The target is a Rhizobium protein with a CheY-like response regulator domain, and the binder is a nanobody. The site spans helix, strand and loop, and offers charged side chains, hydrophobic patches and exposed backbone.

Target sequence: MKSLNPVAGKTILIIGESGFLSNEAKRALIRRQASIAGPVVVSSAMERLSEGLEFEAVIIDIRISDQAMLWLNDWLETRRIPFVFAHHQQSQAPPGGFVLSGRSSDIDAVAAALFGPDASYYH

Starting nanobody: EVQLVESGGGVVQPGGSLRLSCAASGFTFSDYDNRWYRQAAGIERELIAEIEPSGSTEYVDSVKGRFTISRDNSENTMYLQMNSLRAEDTGLYYCASNVEDPRLEPGFRNYWGQGTLVTVSS

Co-folded model of the target and the binder:
Amino acid sequence: MKSLNPVAGKTILIIGESGFLSNEAKRALIRRQASIAGPVVVSSAMERLSEGLEFEAVIIDIRISDQAMLWLNDWLETRRIPFVFAHHQQSQAPPGGFVLSGRSSDIDAVAAALFGPDASYYH
Amino acid sequence: EVQLVESGGGVVQPGGSLRLSCAASGFTFSDYDNRWYRQAAGIERELIAEIEPSGSTEYVDSVKGRFTISRDNSENTMYLQMNSLRAEDTGLYYCASNVEDPRLEPGFRNYWGQGTLVTVSS
């Protein structure tokens, strides 16, 4: 079943430092009927993940340490949990990069990467 | 426990008016963001109006000037006043609130009512 609003009914965990989830980005996700777990910093996320925190996908601040990125990537990949690394409210994302902002184009790109059509199942 | 209950739906003629109500229990409306959505047959649920804790409101273009979201904090109730109704306004109307949930610490969960039906027909 395809949806124009693929995050609807999903809980999305946000991992990042203060300011990663702007009010505008939060509102954009909530307007798309998502629930938000966090935001939490990396150390809290690593502990909370073992405690059964509820979520279907993760958006991760690209500014976290390389070691934390490797740990999170492995943990999530092993469990087949969808995730993306994203920049915070930048006006200029690198080509192919994700931005967690209030702009529809940015949020739609994130949503498609997390829950996109079957054609993306190689991810 | 958080609950939202919509009421006030019914059958009206084009150009008519209707006021929907959303009663909340388990939280206080004025502390959180609150929204009305609608869902027409064969279409995904559409956000139509939003009210923030500050009282600031926002609407989609298709309802601006015709619909008004408001709340009565003393009754812990949110309203949607719908004027100049059109056939395309027919659908199931849901209220929703984004409420702090300790199990998502920090985090916010979207809660929904079961909906109230509005039918605009001649």

All structures and outcomes here are computed, with each effect judged by comparing modelled interfaces rather than by measurement. Residues are numbered sequentially along each chain, without an antibody numbering scheme. Every mutation is in the binder, and each variant is compared with the reference, the best design up to that point.

Phe108→Val leaves the nanobody a stronger predicted binder and becomes the reference. In CDR3, Phe108 rests against target Lys26 and forms a backbone hydrogen bond with target Ile36. Valine keeps both contacts and adds packing against target Ile30 and Ile36, while binder Asp33 gains a salt bridge to target Arg27. A compact, β-branched side chain probably fits better where the loop runs alongside a strand.

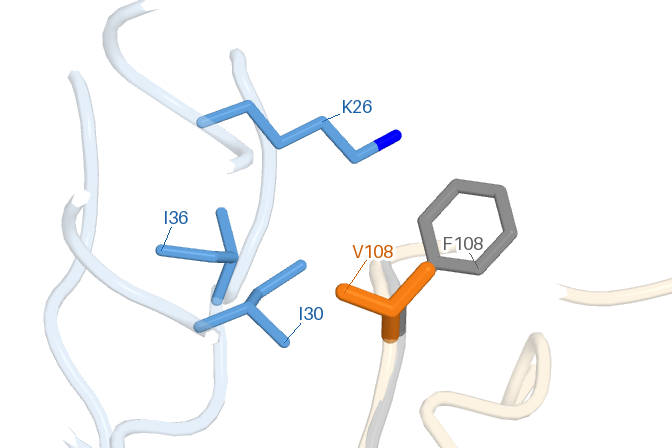
Phe108→Val, with the old side chain in gray, the new one in orange and target Lys26, Ile30 and Ile36 in blue. In every panel, a dashed line is a polar contact in that particular model; the text follows the consensus of the predictions, so the two can differ.

The binder with Asn98→Val is predicted to fall far short of the reference. Asn98, in CDR3, lies against target Ile30, but the valine variant cannot be placed reliably on the target. A hydrophobic neighbour might seem to suit valine, so this contact does not explain the loss.

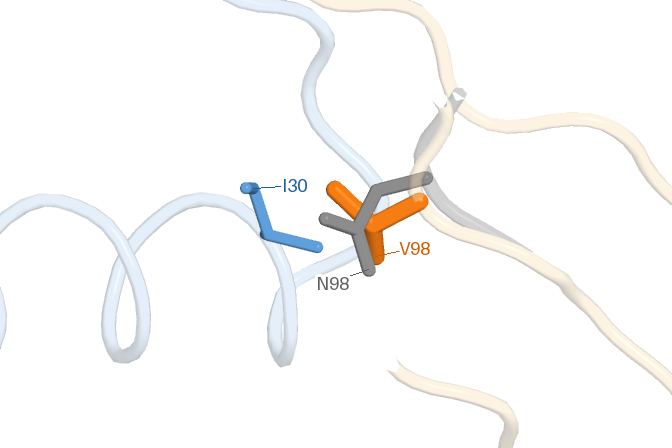
Asn98→Val, overlaid on the reference pose beside target Ile30.

For Asn110→Leu, the prediction is essentially no change in affinity, and the reference stands. The amide of this CDR3 asparagine hydrogen-bonds to the backbone of target Ile30 and Ala34. Leucine trades those bonds for packing on target Gln33 and keeps the main-chain bond to target Ser35. Other contacts shift in both directions, and the gains and losses apparently cancel.

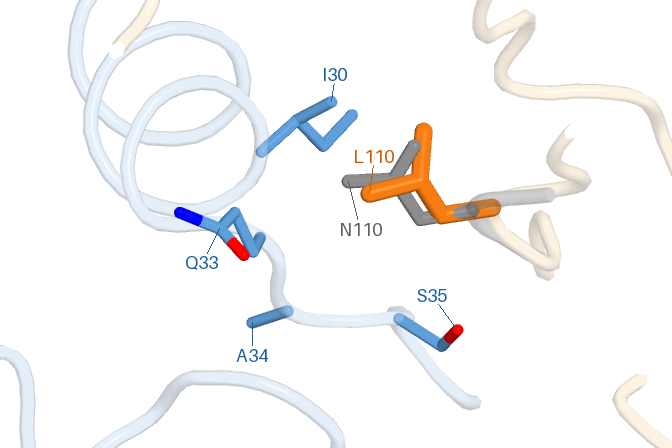
Asn110→Leu among target Ile30, Gln33, Ala34 and Ser35.

The computed effect of Asn110→Ser is to weaken binding greatly, with no dependable binding geometry emerging. Serine may be too short either to reach the target backbone as asparagine does or to compensate by packing as leucine does.

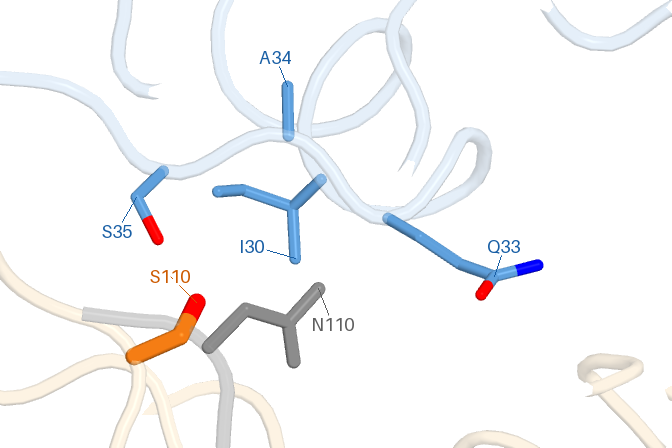
Asn110→Ser with target Ile30, Gln33, Ala34 and Ser35.

Asp33→Gln leaves the nanobody a much weaker binder in the model. The CDR1 aspartate pairs with target Arg27, and with a neutral, longer glutamine the arrangement of the complex becomes uncertain. Loss of the charge pair is a plausible cause.

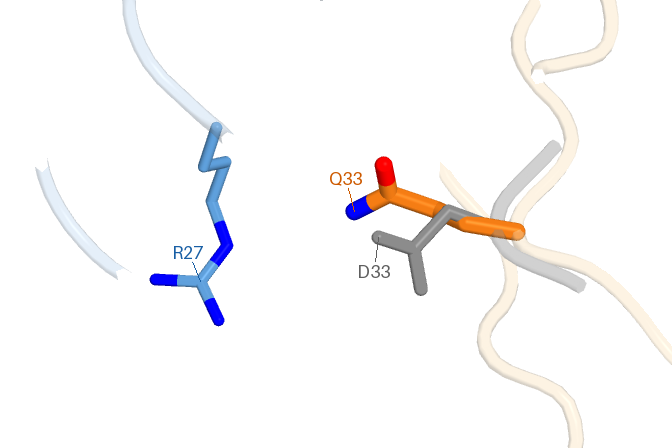
Asp33→Gln beside target Arg27.

The binder with Glu58→Arg + Arg109→Asn is expected to underperform the reference by a wide margin. Binder Glu58, in CDR2, forms a salt bridge with target Arg31, and binder Arg109, in CDR3, forms one with target Glu54. The variant reverses the first charge, removes the second and finds no well-defined pose. Either mutation, or both, could be responsible.

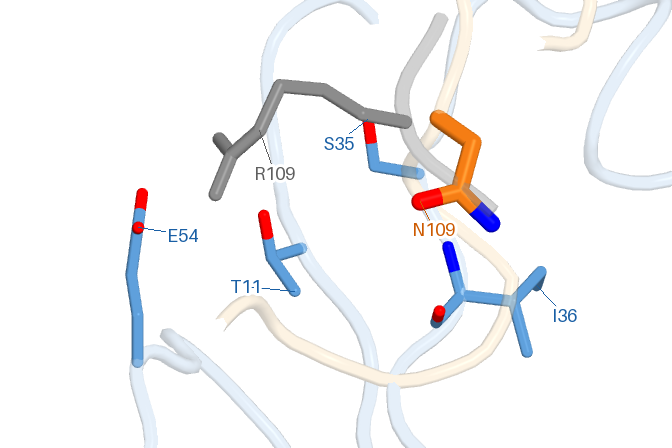
Arg109→Asn, overlaid on the reference pose near target Thr11, Ser35, Ile36 and Glu54.

For Leu104→Tyr, predicted affinity is about the same, so leucine stays. This CDR3 leucine contacts target Ala37 and bonds backbone to backbone with target Gly38. Tyrosine spreads across target Thr11, Ile36, Ala37 and Leu53 and hydrogen-bonds to Thr11. However, the Gly38 bond disappears, as does the bond from binder Asn110 to target Ala34, which may offset the broader packing.

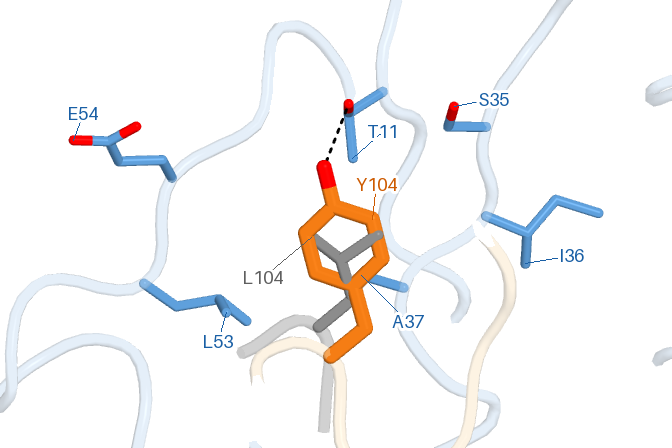
Leu104→Tyr with target Thr11, Ile36, Ala37 and Leu53.

What Asn98→Met does to modelled binding is weaken it severely. The asparagine's contact with target Ile30 gives way to a complex too uncertain to interpret. A flexible hydrophobic chain does not rescue the position where valine fails, which suggests that asparagine's polarity or shape matters.

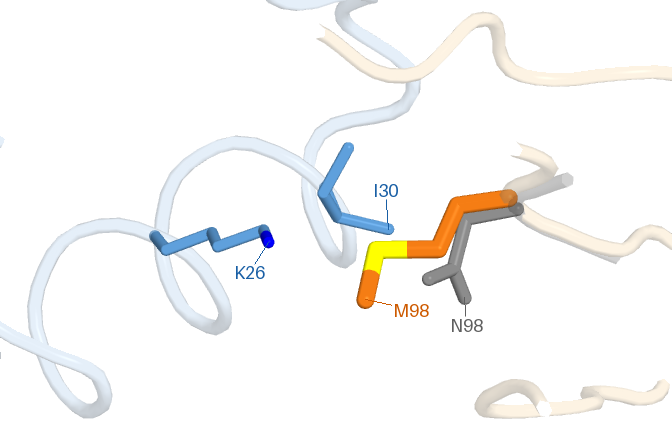
Asn98→Met near target Lys26 and Ile30.

Glu105→Gly makes the nanobody a far stronger predicted binder and is carried forward. The CDR3 glutamate lies against target Arg48 and Leu53 and forms a salt bridge with the arginine, whereas glycine only grazes them. Elsewhere, binder Glu58 gains a salt bridge to target Arg27, binder Arg103 a backbone bond to target Glu54, and binder Leu104 contact with target Thr11. Binder Arg35 also no longer sits close to the like charge of target Arg31, although contacts with target Ser3 and Lys26 are lost. Glycine's backbone freedom may let the loop settle in a way that is worth more than the original salt bridge.

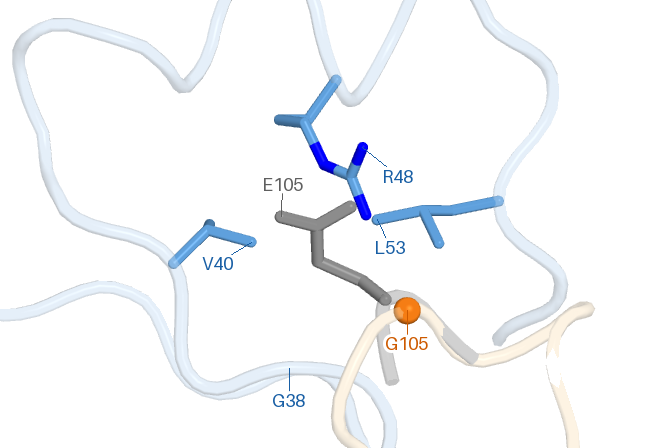
Glu105→Gly with target Gly38, Val40, Arg48 and Leu53.

The binder with Arg35→Gln + Asn98→Tyr trails the new reference badly in predicted affinity. Binder Arg35, in CDR1, only brushes target Ile30, against which Asn98 sits, and the variant has no settled placement. The earlier results at position 98 cast suspicion on the tyrosine, but this pair does not separate the two effects.

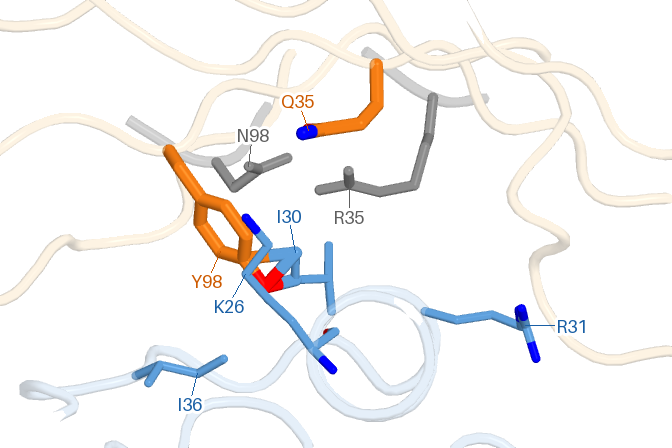
Arg35→Gln + Asn98→Tyr near target Lys26, Ile30, Arg31 and Ile36.

For Val108→Pro, the prediction is a large loss of affinity. Valine contacts target Ile30 and Ile36 and shares a backbone hydrogen bond with the latter, while the proline variant yields no trustworthy complex. Proline lacks an amide hydrogen and constrains the chain, so it probably disrupts pairing with the target strand.

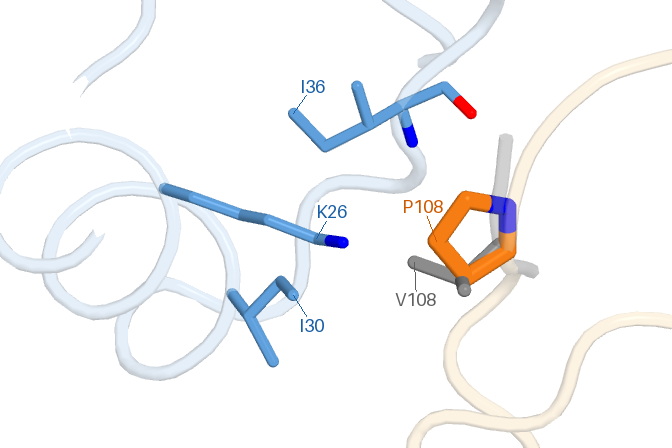
Val108→Pro, overlaid on the reference pose with target Lys26, Ile30 and Ile36.

The computed effect of Asn110→Ile is to leave binding much as it is, and asparagine is retained. Isoleucine replaces the amide's hydrogen bonds with packing against target Ile30 and Ala34, and keeps the contacts with target Gln33 and Ser35. Binder Arg35 now lies near target Arg27 and Arg31, and binder Glu58 loses its bridge to Arg27. As with leucine, hydrophobic contact seems to cover the costs.

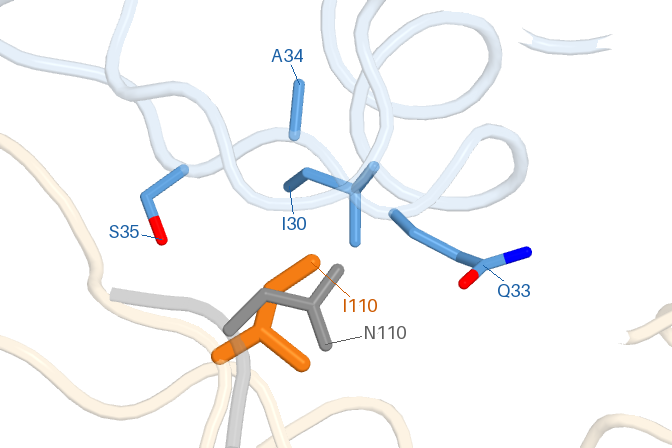
Asn110→Ile among target Ile30, Gln33, Ala34 and Ser35.

Arg103→Lys leaves the nanobody a roughly equal predicted binder and is not adopted. Both residues make the same backbone-to-backbone bond from CDR3 to target Glu54, and the exchange also preserves the positive charge.

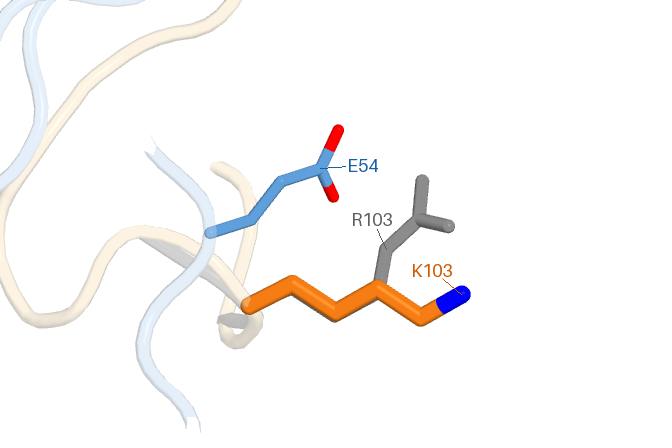
Arg103→Lys beside target Glu54.

The binder with Asn34→Met + Asn110→Leu is predicted to outbind the reference and takes its place. Binder position 34, in CDR1, has no persistent target contact before or after. Leu110 gives up the amide's bonds but still engages target Gln33 and Ser35. New hydrogen bonds join binder Glu44, Arg45 and Asn98 to target Ser3, Gln33 and Ala34, respectively, while the links from binder Glu58 to target Arg27 and from binder Arg103 to target Glu54 lapse. Leu110 alone is neutral in an earlier reference, so Met34 may help indirectly, but no variant isolates it.

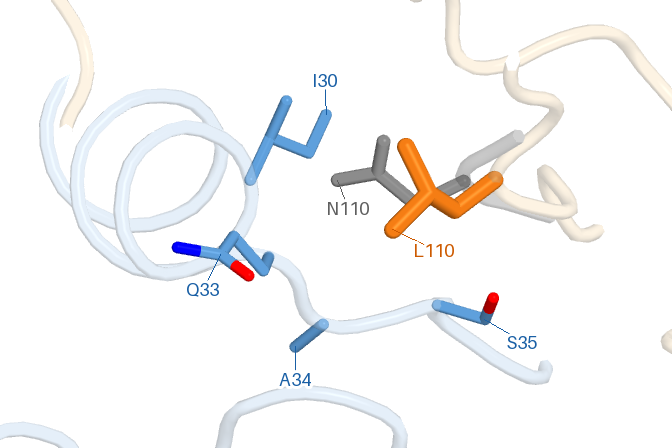
Asn110→Leu with target Ile30, Gln33, Ala34 and Ser35.

For Asn98→Leu, the predicted outcome is a steep loss of affinity. Asn98 now both touches target Ile30 and hydrogen-bonds to the backbone of target Ala34, and the leucine variant cannot be positioned with confidence. Leucine cannot make that side-chain bond, but other replacements fail in references that lack it. The small amide may therefore also support the shape of CDR3.

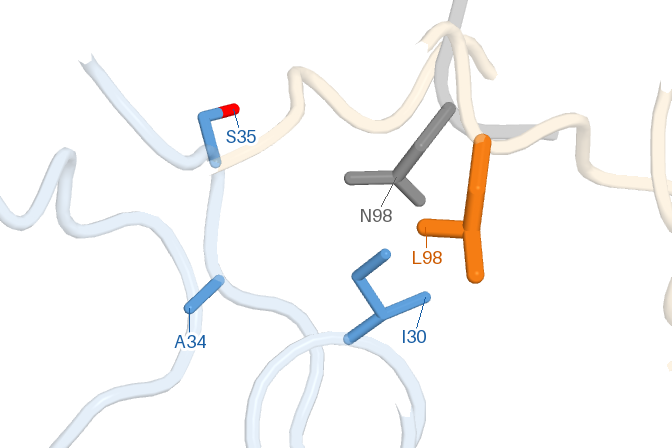
Asn98→Leu, overlaid on the reference pose with target Ile30, Ala34 and Ser35.

The best design of the series carries Asn34→Met + Glu105→Gly + Phe108→Val + Asn110→Leu. It is predicted to bind far better than the starting nanobody, and its interface is modelled with confidence.

Final sequence: EVQLVESGGGVVQPGGSLRLSCAASGFTFSDYDMRWYRQAAGIERELIAEIEPSGSTEYVDSVKGRFTISRDNSENTMYLQMNSLRAEDTGLYYCASNVEDPRLGPGVRLYWGQGTLVTVSS

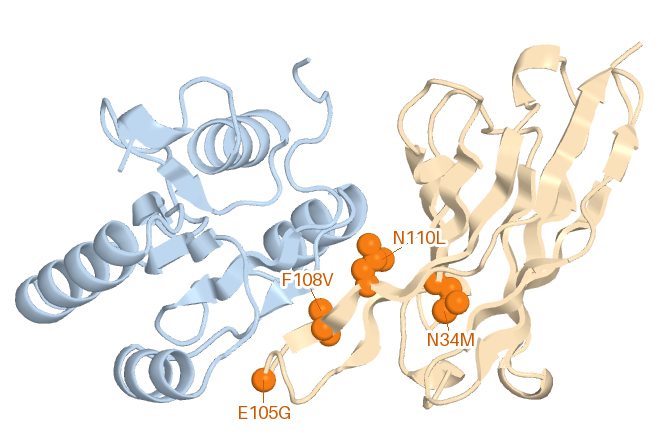
The final complex, with the target in pale blue, the binder in pale orange and the side chains that differ from the start as orange spheres.

Against this target, the predictions favor a binder whose CDR3 backbone follows the exposed strand and adjoining loop, with binder positions 104, 108 and 110 hydrogen-bonding to target Gly38, Ile36 and Ser35. They favor asparagine at 98, glycine at 105 and a compact valine at 108. There is more latitude at 103 (arginine or lysine), 104 (leucine or tyrosine) and 110 (asparagine, leucine or isoleucine), with Leu110 plus Met34 the best combination tried. Around this loop, the favored design sets acidic Asp33, Glu50, Glu52 and Glu58 against target Arg27 and Arg31, and Arg109 against target Glu54, while its framework Tyr37 and Trp112 rest on target Gln33.

The changes the predictions disfavor are hydrophobic replacements at binder position 98, proline at 108, serine at 110, glutamine in place of the acid at 33, and disruption of the charge pairs at 58 and 109 together.